The target is a bacterial protein described as an activator of Hsp90 ATPase homologue 1/2-like C-terminal domain-containing protein. The binder is a nanobody, a single antibody domain that reaches its target mainly through three loops, CDR1 to CDR3. Every structure and every outcome below is a model's prediction; nothing here has been measured at the bench.

Target sequence: MENSIHINTNIPAEPESVWQAITNPEHLNQIFEELQCHCEWTVGTKIQFTRQQDEHDLVVEKGEVIRVSAQNLLEYTSFPTQMGIEDDLENYIVVCYILLDNYDGTTHLSITQKGYNYVEGGLDRYIAAQKSWKKYLPKLIEHASNLNIKSKA

Starting nanobody: QVQLVESGGGLVQAGGSLRLSCAASGFTFEILSTYWYRQAPGKEREWVAAIKYLTGTIRYADSVKGRFTISRDNAKNTVYLQMNSLKPEDTAVYYCNVLVQVGPTMYVGYWGQGTQVTVSA

Structure prediction before any mutation:
Amino acid sequence: MENSIHINTNIPAEPESVWQAITNPEHLNQIFEELQCHCEWTVGTKIQFTRQQDEHDLVVEKGEVIRVSAQNLLEYTSFPTQMGIEDDLENYIVVCYILLDNYDGTTHLSITQKGYNYVEGGLDRYIAAQKSWKKYLPKLIEHASNLNIKSKA
Amino acid sequence: QVQLVESGGGLVQAGGSLRLSCAASGFTFEILSTYWYRQAPGKEREWVAAIKYLTGTIRYADSVKGRFTISRDNAKNTVYLQMNSLKPEDTAVYYCNVLVQVGPTMYVGYWGQGTQVTVSA
């Protein structure tokens, strides 16, 4: 049995608002408590997430964009830079967000994280990710709901 | 305000014992693991021991296996390093390092200020 994150939820917000919540650095900063996002969100570009520690930005996650379709799909590789594991491709997982418009002012969000069976420390990383989403999924939903941005505007 | 405070260092004769403590306070994020490192004068910092909270995994560097024991308080805010059969080669500043989860795929490490251990011949 493969250890993978699979979250499916309906968000009372249009796809544009959900998309902003998962891609816009200002919103990511608020949802994930001072997280700084450095990414263009275009295929093949590098991703860096940083946090302020002492007098400098500490890179806490890096990866590369695999696929992107605005308001529909975001997929990227993910590597935790602070865990003391080797920065080899075998140690990257894949994160994927899929947004489906319900056409009633709400959006279906699917979050998957795959690859934990193949990475160093994968069981610990998987269990930690499950616990962490219990904290952050409600914050993501609430933030996206408050944005209330219409896709036709 | 996050604090990591090592204590329990000191001067001890070869063959003796010391118990180091790493007390964590002020963390708003969940601590996932604690590591002990040490650094002798003129040398690079080296890993000594680890305890991983979610799986209960404990590991030691070869140089300290059988002599050092890492353990965690039931209150879950303090980790210990019991050091037995100490040798002059164990002389170093000992640091604790905690790994904290700050997101579903993100972690941060925090370091203490260190505690000196000196083992005399």

Numbering simply counts along each chain as shown. In the starting pose, CDR3 does much of the work. Binder P104 sits against the target's F32, S132, W133 and Y136, while M106 packs against L35, F49, V60 and E61. Binder T105 hydrogen-bonds to target E61. CDR2 lies along a target helix, with K52 and T55 at D124 and L54 at I127 and A128. From CDR1, binder E30 forms a salt bridge with target K131.

## Trial 1: L54Y and L99V

The first variant changes CDR2 and CDR3 together. Binder L54 packs on the target's I127 and A128, and binder L99 packs on M83.

Think of L54Y with L99V as a predicted upgrade to binding, a plain one. The pair is carried forward. Y54 keeps both old contacts, adds packing on D124 and K131, and gains a hydrogen bond from its backbone to D124. V99 still meets M83. Tyrosine's larger surface probably helps, though the two replacements are not tested apart.

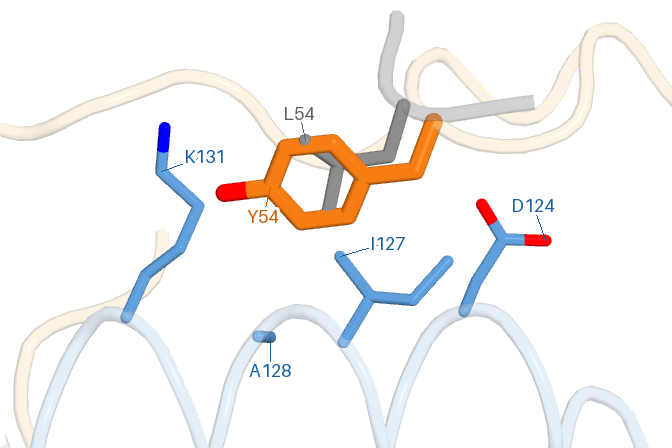
Close-up of L54Y, with the old side chain in gray, the new one in orange, and the target's D124, I127, A128 and K131 in blue. Each close-up shows one of several predicted models, with close polar atoms joined by dashes; some don't hold up in repeat predictions, and the text doesn't count them.

## Trial 2: V99L and V102I

This variant puts leucine back at 99 and changes its CDR3 neighbor V102, which packs on target R51 and hydrogen-bonds through its backbone to Y136.

Introduced into the binder, the pair gives a predicted affinity that is plainly compromised, so neither replacement is kept. L99 still packs on M83. I102 moves to V60 and loses both earlier contacts, while binder E30 loses its salt bridge with K131. Losing that charge pairing may contribute to the decline.

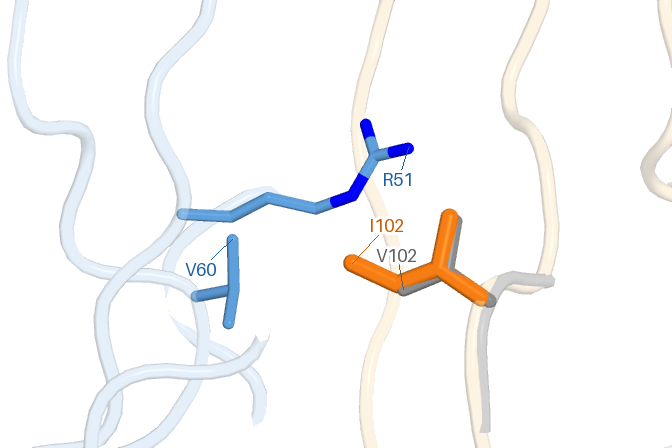
Close-up of V102I beside the target's R51 and V60.

## Trial 3: F29L and P104K

Binder F29, in CDR1, only grazes the target near E33, R51, K135 and Y136. P104 is more deeply involved, packing on F32, S132 and W133.

When introduced into this binder, F29L and P104K together are predicted to impair binding severely. The best design so far stands. The model gives no reliable placement for the variant, so new contacts can't be read. One plausible problem is lysine's charge, which replaces a compact, nonpolar side chain beside F32 and W133.

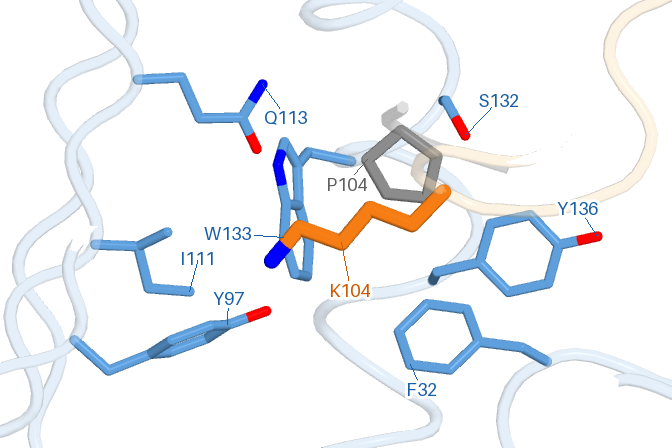
P104K laid onto the earlier design's pose, near the target's F32, Y97, I111, Q113, S132, W133 and Y136.

## Trial 4: F29Q, Y54D, G109S and Y110F

Four replacements arrive at once. Binder Y54 holds D124, I127, A128 and K131; Y110 packs on target Q53; F29 and G109 make only marginal contact.

Think of this set as a predicted downgrade to binding, again a plain one, and it is set aside. D54 gains a salt bridge with K131 but keeps packing only on I127. S109 picks up a hydrogen bond to Q82, and F110 loses most of its contact with Q53. Aspartate's negative charge near the target's own D124 is a likely drawback, though the other changes may matter too.

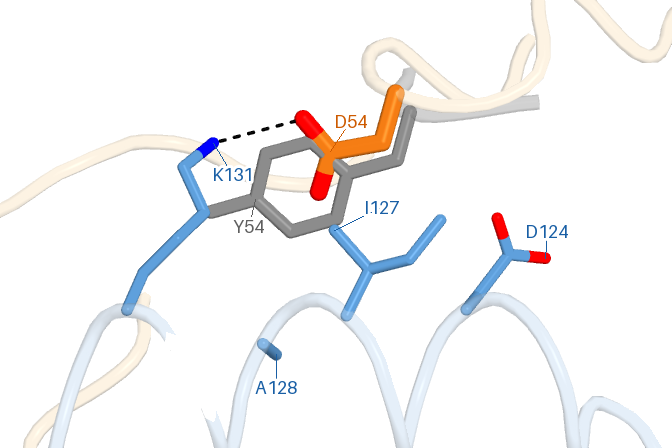
Close-up of Y54D with the target's D124, I127, A128 and K131.

## Trial 5: Y54W and T55R

Both replacements fall in CDR2. Y54 has the contacts just described, and binder T55 packs on L123 and D124 while hydrogen-bonding to D124 through both side chain and backbone.

Introduced into the binder, Y54W with T55R gives a predicted affinity that is heavily compromised. The earlier design remains the reference. W54 keeps I127 and A128 but loses D124 and K131. R55 forms a salt bridge with D124 yet gives up the hydrogen bonds. The new charge pairing apparently doesn't make up for what the pair loses.

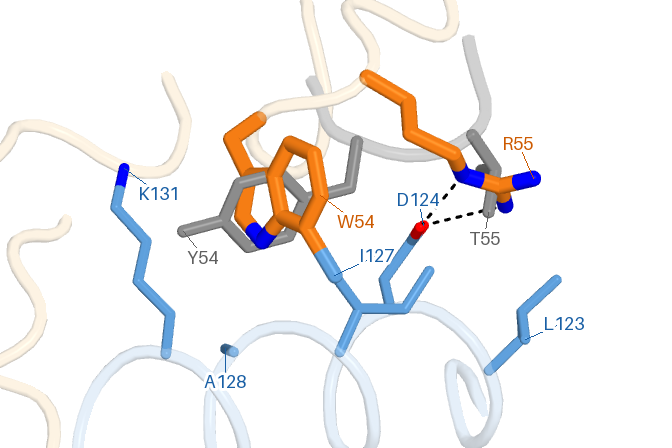
Close-up of Y54W and T55R with the target's L123, D124, I127, A128 and K131.

## Trial 6: Q101G and V108Y

Binder Q101 packs on A128 and S132, and its side chain hydrogen-bonds to the backbone of A128. V108 lies loosely near R51, Q53, L58, V60 and Q82.

When introduced into this binder, the two replacements are predicted to impair binding, plainly but not drastically. They are not carried forward. Y108 packs firmly on R51, Q53, L58 and V60 and hydrogen-bonds to the backbone of Q53. G101 has no side chain to reach the target, and that loss may outweigh the gains at 108.

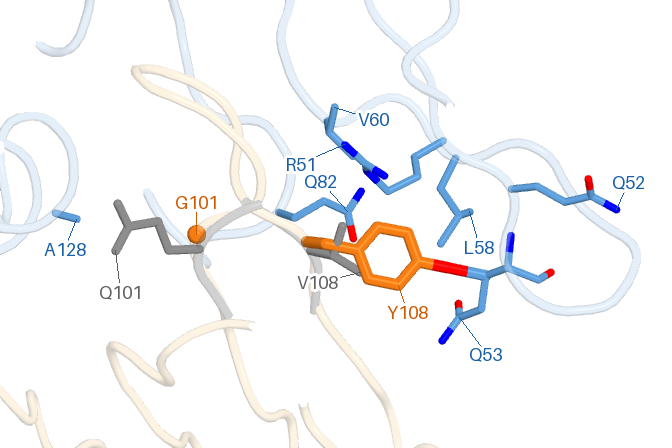
Close-up of V108Y and Q101G near the target's R51, Q52, Q53, L58, V60, Q82 and A128.

## Trial 7: V102I, T105G, Y107F and Y110I

All four changes are in CDR3. V102 touches R51 and Y136, T105 hydrogen-bonds to E61, Y107 packs on P80, M83 and A128, and Y110 packs on Q53.

Think of this set as a severe predicted downgrade to binding; the best design so far is unchanged. With no dependable pose, its contacts can't be compared. Glycine at 105 cannot supply the side-chain hydrogen bond to E61, which may be part of the trouble, but four simultaneous changes leave the cause open.

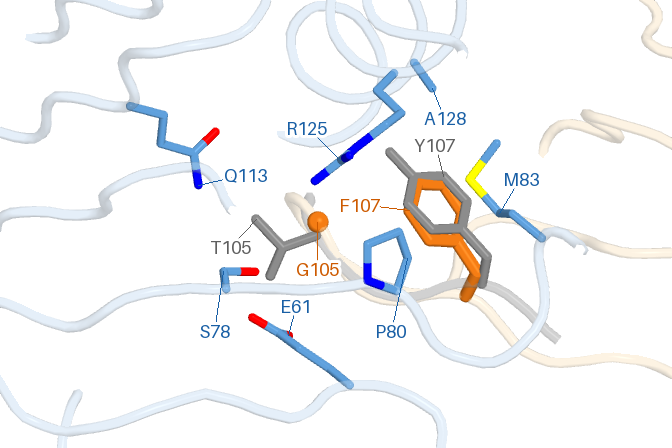
Close-up of Y107F and T105G near the target's E61, S78, P80, M83, Q113, R125 and A128.

## Trial 8: Y54F and G103V

Y54F removes only tyrosine's hydroxyl from the CDR2 contact with D124, I127, A128 and K131. Binder G103 hydrogen-bonds through its backbone to target S132.

Introduced into the binder, the pair gives a predicted affinity that is badly compromised, and it is dropped. F54 keeps every contact listed for Y54. V103 loses the S132 hydrogen bond but packs on F32 and Y136. The contacts don't account for so large a fall.

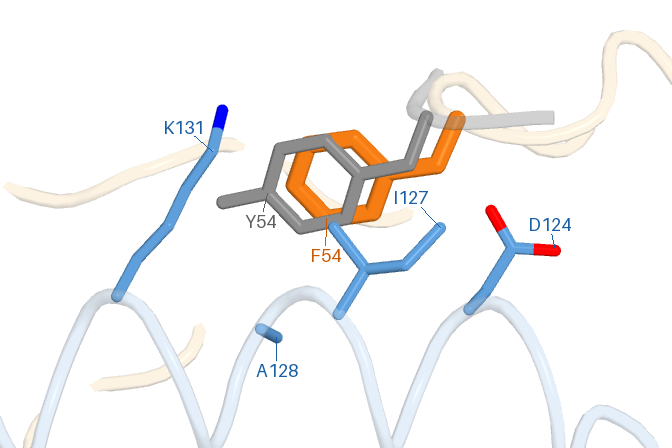
Close-up of Y54F beside the target's D124, I127, A128 and K131.

## Trial 9: K52F and Q101N

Binder K52 packs on target D124. Q101 still packs on A128 and S132 and hydrogen-bonds to the backbone of A128.

When introduced into this binder, K52F and Q101N together are predicted to improve binding plainly. Both are carried forward. F52 packs on G121 as well as D124, while the shorter N101 keeps only A128. The broader contact of an aromatic ring at 52 is a reasonable explanation, but the variant doesn't isolate it.

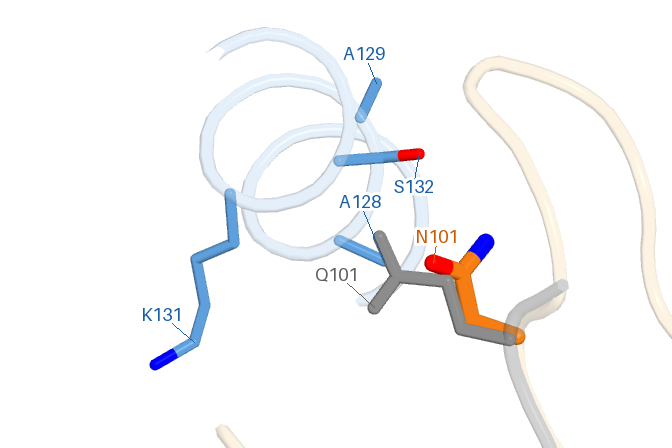
Close-up of Q101N with the target's A128, A129, K131 and S132.

## Trial 10: F52Y and Y54L

This variant returns position 54 to its original leucine and adds a hydroxyl to the ring at 52. F52 packs on G121 and D124; Y54 spans D124 to K131.

Think of the pair as a neutral edit for binding, as predicted. It is not carried forward. Y52 keeps its packing and gains a hydrogen bond to E120. L54 keeps the backbone hydrogen bond to D124 but loses K131. A small gain and a small loss may cancel.

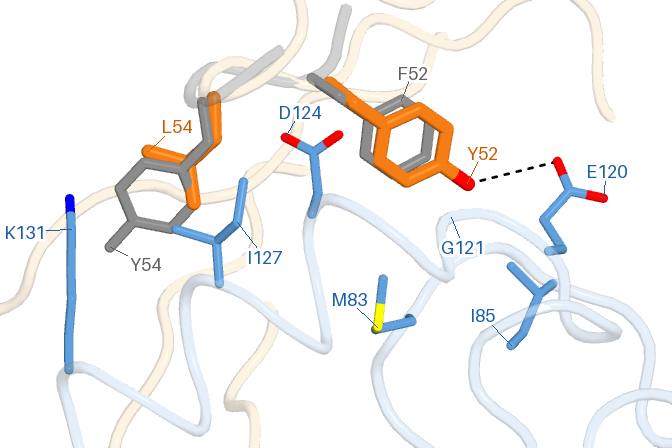
Close-up of Y54L and F52Y near the target's M83, I85, E120, G121, D124, I127 and K131.

## Trial 11: Y35N, P104I, Y107M and G109L

Binder Y35 packs on G84 and Y107 on P80, M83 and R125. P104 packs on F32, S132 and W133, with a backbone hydrogen bond to Q113. G109 is only near Q53 and Q82.

Introduced into the binder, this set gives a predicted affinity that is severely compromised, so the best design so far stays. L109 gains contacts with L58, Q82 and Q53, but I104 loses S132 and the Q113 hydrogen bond. The weaker hold around 104 may contribute, though no single replacement can be blamed.

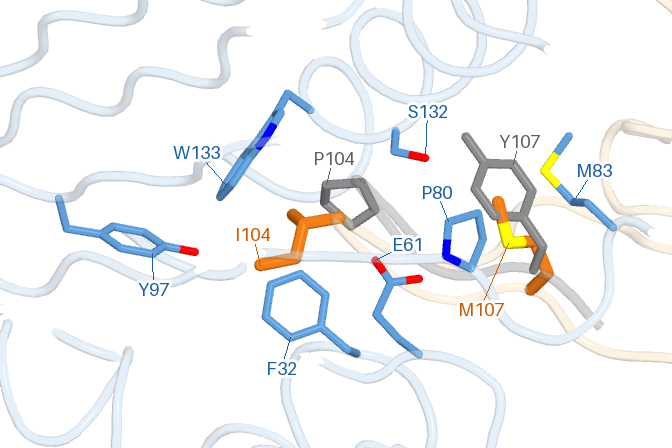
Close-up of P104I and Y107M near the target's F32, E61, P80, M83, Y97, S132 and W133.

## Trial 12: R59L and G103F

Binder R59 just brushes target E120, and G103 again offers its backbone hydrogen bond to S132.

When introduced into this binder, R59L and G103F are predicted to have essentially no effect on binding, and neither is adopted. L59 loses touch with the target. F103 gives up the S132 hydrogen bond but packs on F32, E33, L35, R51 and Y136. That broad new packing may offset the lost contacts.

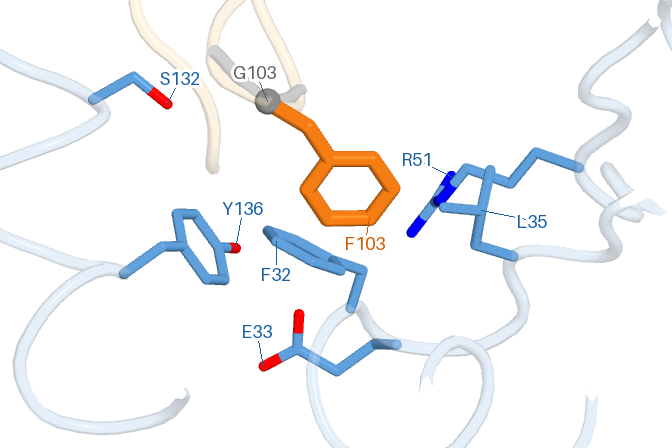
Close-up of G103F among the target's F32, E33, L35, R51, S132 and Y136.

## Trial 13: Y35L, F52Y, V102I and V108L

Here Y35 packs on G84, F52 on G121 and D124, and V102 on R51 with a backbone hydrogen bond to Y136. V108 stays at the margin.

Think of this set as a predicted upgrade to binding, a plain one, with all four replacements carried forward. Y52 keeps the contacts of F52. I102 packs on V60 and this time retains the Y136 hydrogen bond. L35 and L108 make only light contact. Nearby, F29 gains R51 and M106 gains F32. These modest shifts don't show which replacement matters most.

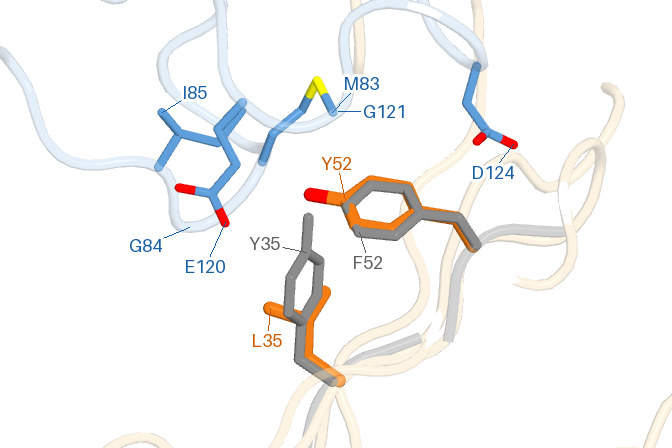
Close-up of F52Y and Y35L near the target's M83, G84, I85, E120, G121 and D124.

## Trial 14: L35A, Y52F, G103P and G109E

L35 sits lightly by M83 and G84, and Y52 packs on G121 and D124. G103 and G109 hydrogen-bond through their backbones to S132 and Q53.

Introduced into the binder, the set gives a predicted affinity that is severely compromised, and it is rejected. The model settles on no trustworthy pose. Two flexible glycines are replaced, one by rigid proline and one by charged glutamate; either could disturb the loop, but the variant can't separate them.

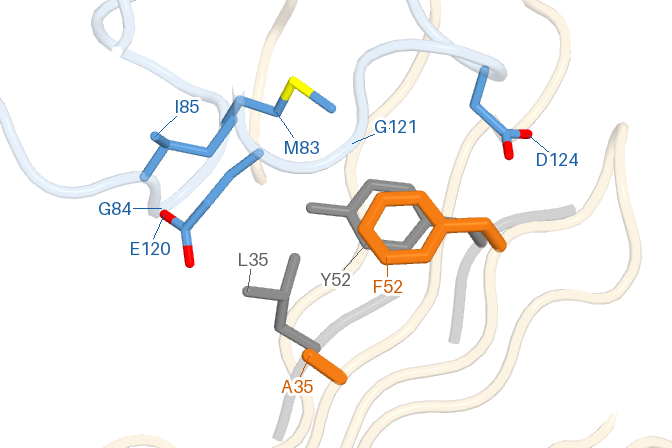
Close-up of Y52F and L35A near the target's M83, G84, I85, E120, G121 and D124.

## Trial 15: Y52K and Y54L

Y52 packs on G121 and D124, and Y54 on D124, I127, A128 and K131.

When introduced into this binder, the pair is predicted to impair binding plainly, so it is not kept. K52 loses G121, L54 loses K131, and binder N101 loses A128. Leucine at 54 was neutral beside an aromatic residue at 52, which points, tentatively, to lysine's lack of a ring as the weakness.

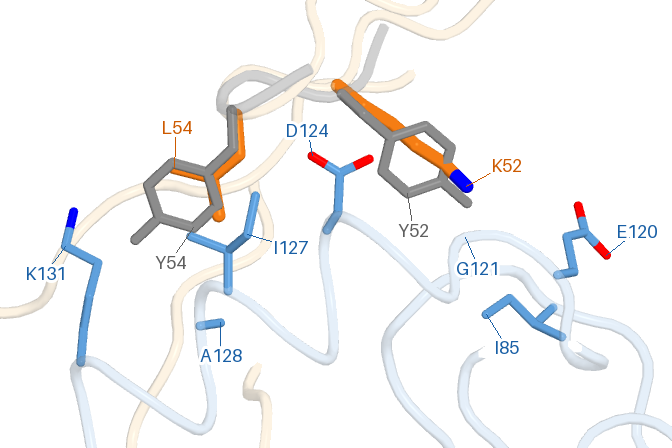
Close-up of Y54L and Y52K near the target's I85, E120, G121, D124, I127, A128 and K131.

## The overall best design

The best design overall is the variant from trial 13. It differs from the start by Y35L, K52Y, L54Y, L99V, Q101N, V102I and V108L, and its predicted binding is far better than the starting design's.

Final nanobody: QVQLVESGGGLVQAGGSLRLSCAASGFTFEILSTLWYRQAPGKEREWVAAIYYYTGTIRYADSVKGRFTISRDNAKNTVYLQMNSLKPEDTAVYYCNVVVNIGPTMYLGYWGQGTQVTVSA

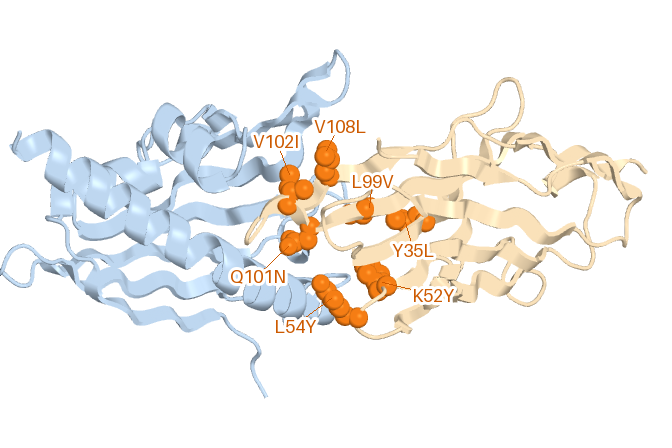
The whole final complex, with the target in pale blue, the binder in pale orange, and the side chains that differ from the start shown as orange spheres.

## What this target wants from a binder

The predictions favor an aromatic residue at binder position 52, where it can cover the target's G121 and D124; phenylalanine and tyrosine both appear in improved designs. At 54, tyrosine is the safest choice across D124, I127, A128 and K131. Leucine can be tolerated, while aspartate, tryptophan and phenylalanine appear only in losing combinations. T55 is worth keeping for its hydrogen bonds to D124.

In CDR3, the predictions favor compact, nonpolar P104 against F32 and W133, and a polar T105 facing E61. Y107 suits the area around P80 and M83. Position 101 seems to want a side chain that can touch A128: asparagine works in the best design, while glycine accompanies a loss. Isoleucine at 102 depends on its companions, having appeared in both losing and winning sets.

G109 is best left alone, since every tested change there came with a loss. Position 103 is less clear: valine and proline accompany large losses, but phenylalanine is neutral. Above all, the predictions advise against assuming that one new salt bridge or hydrogen bond will repay lost contacts elsewhere. Because most replacements were tested in groups, these are preferences to test, not settled rules.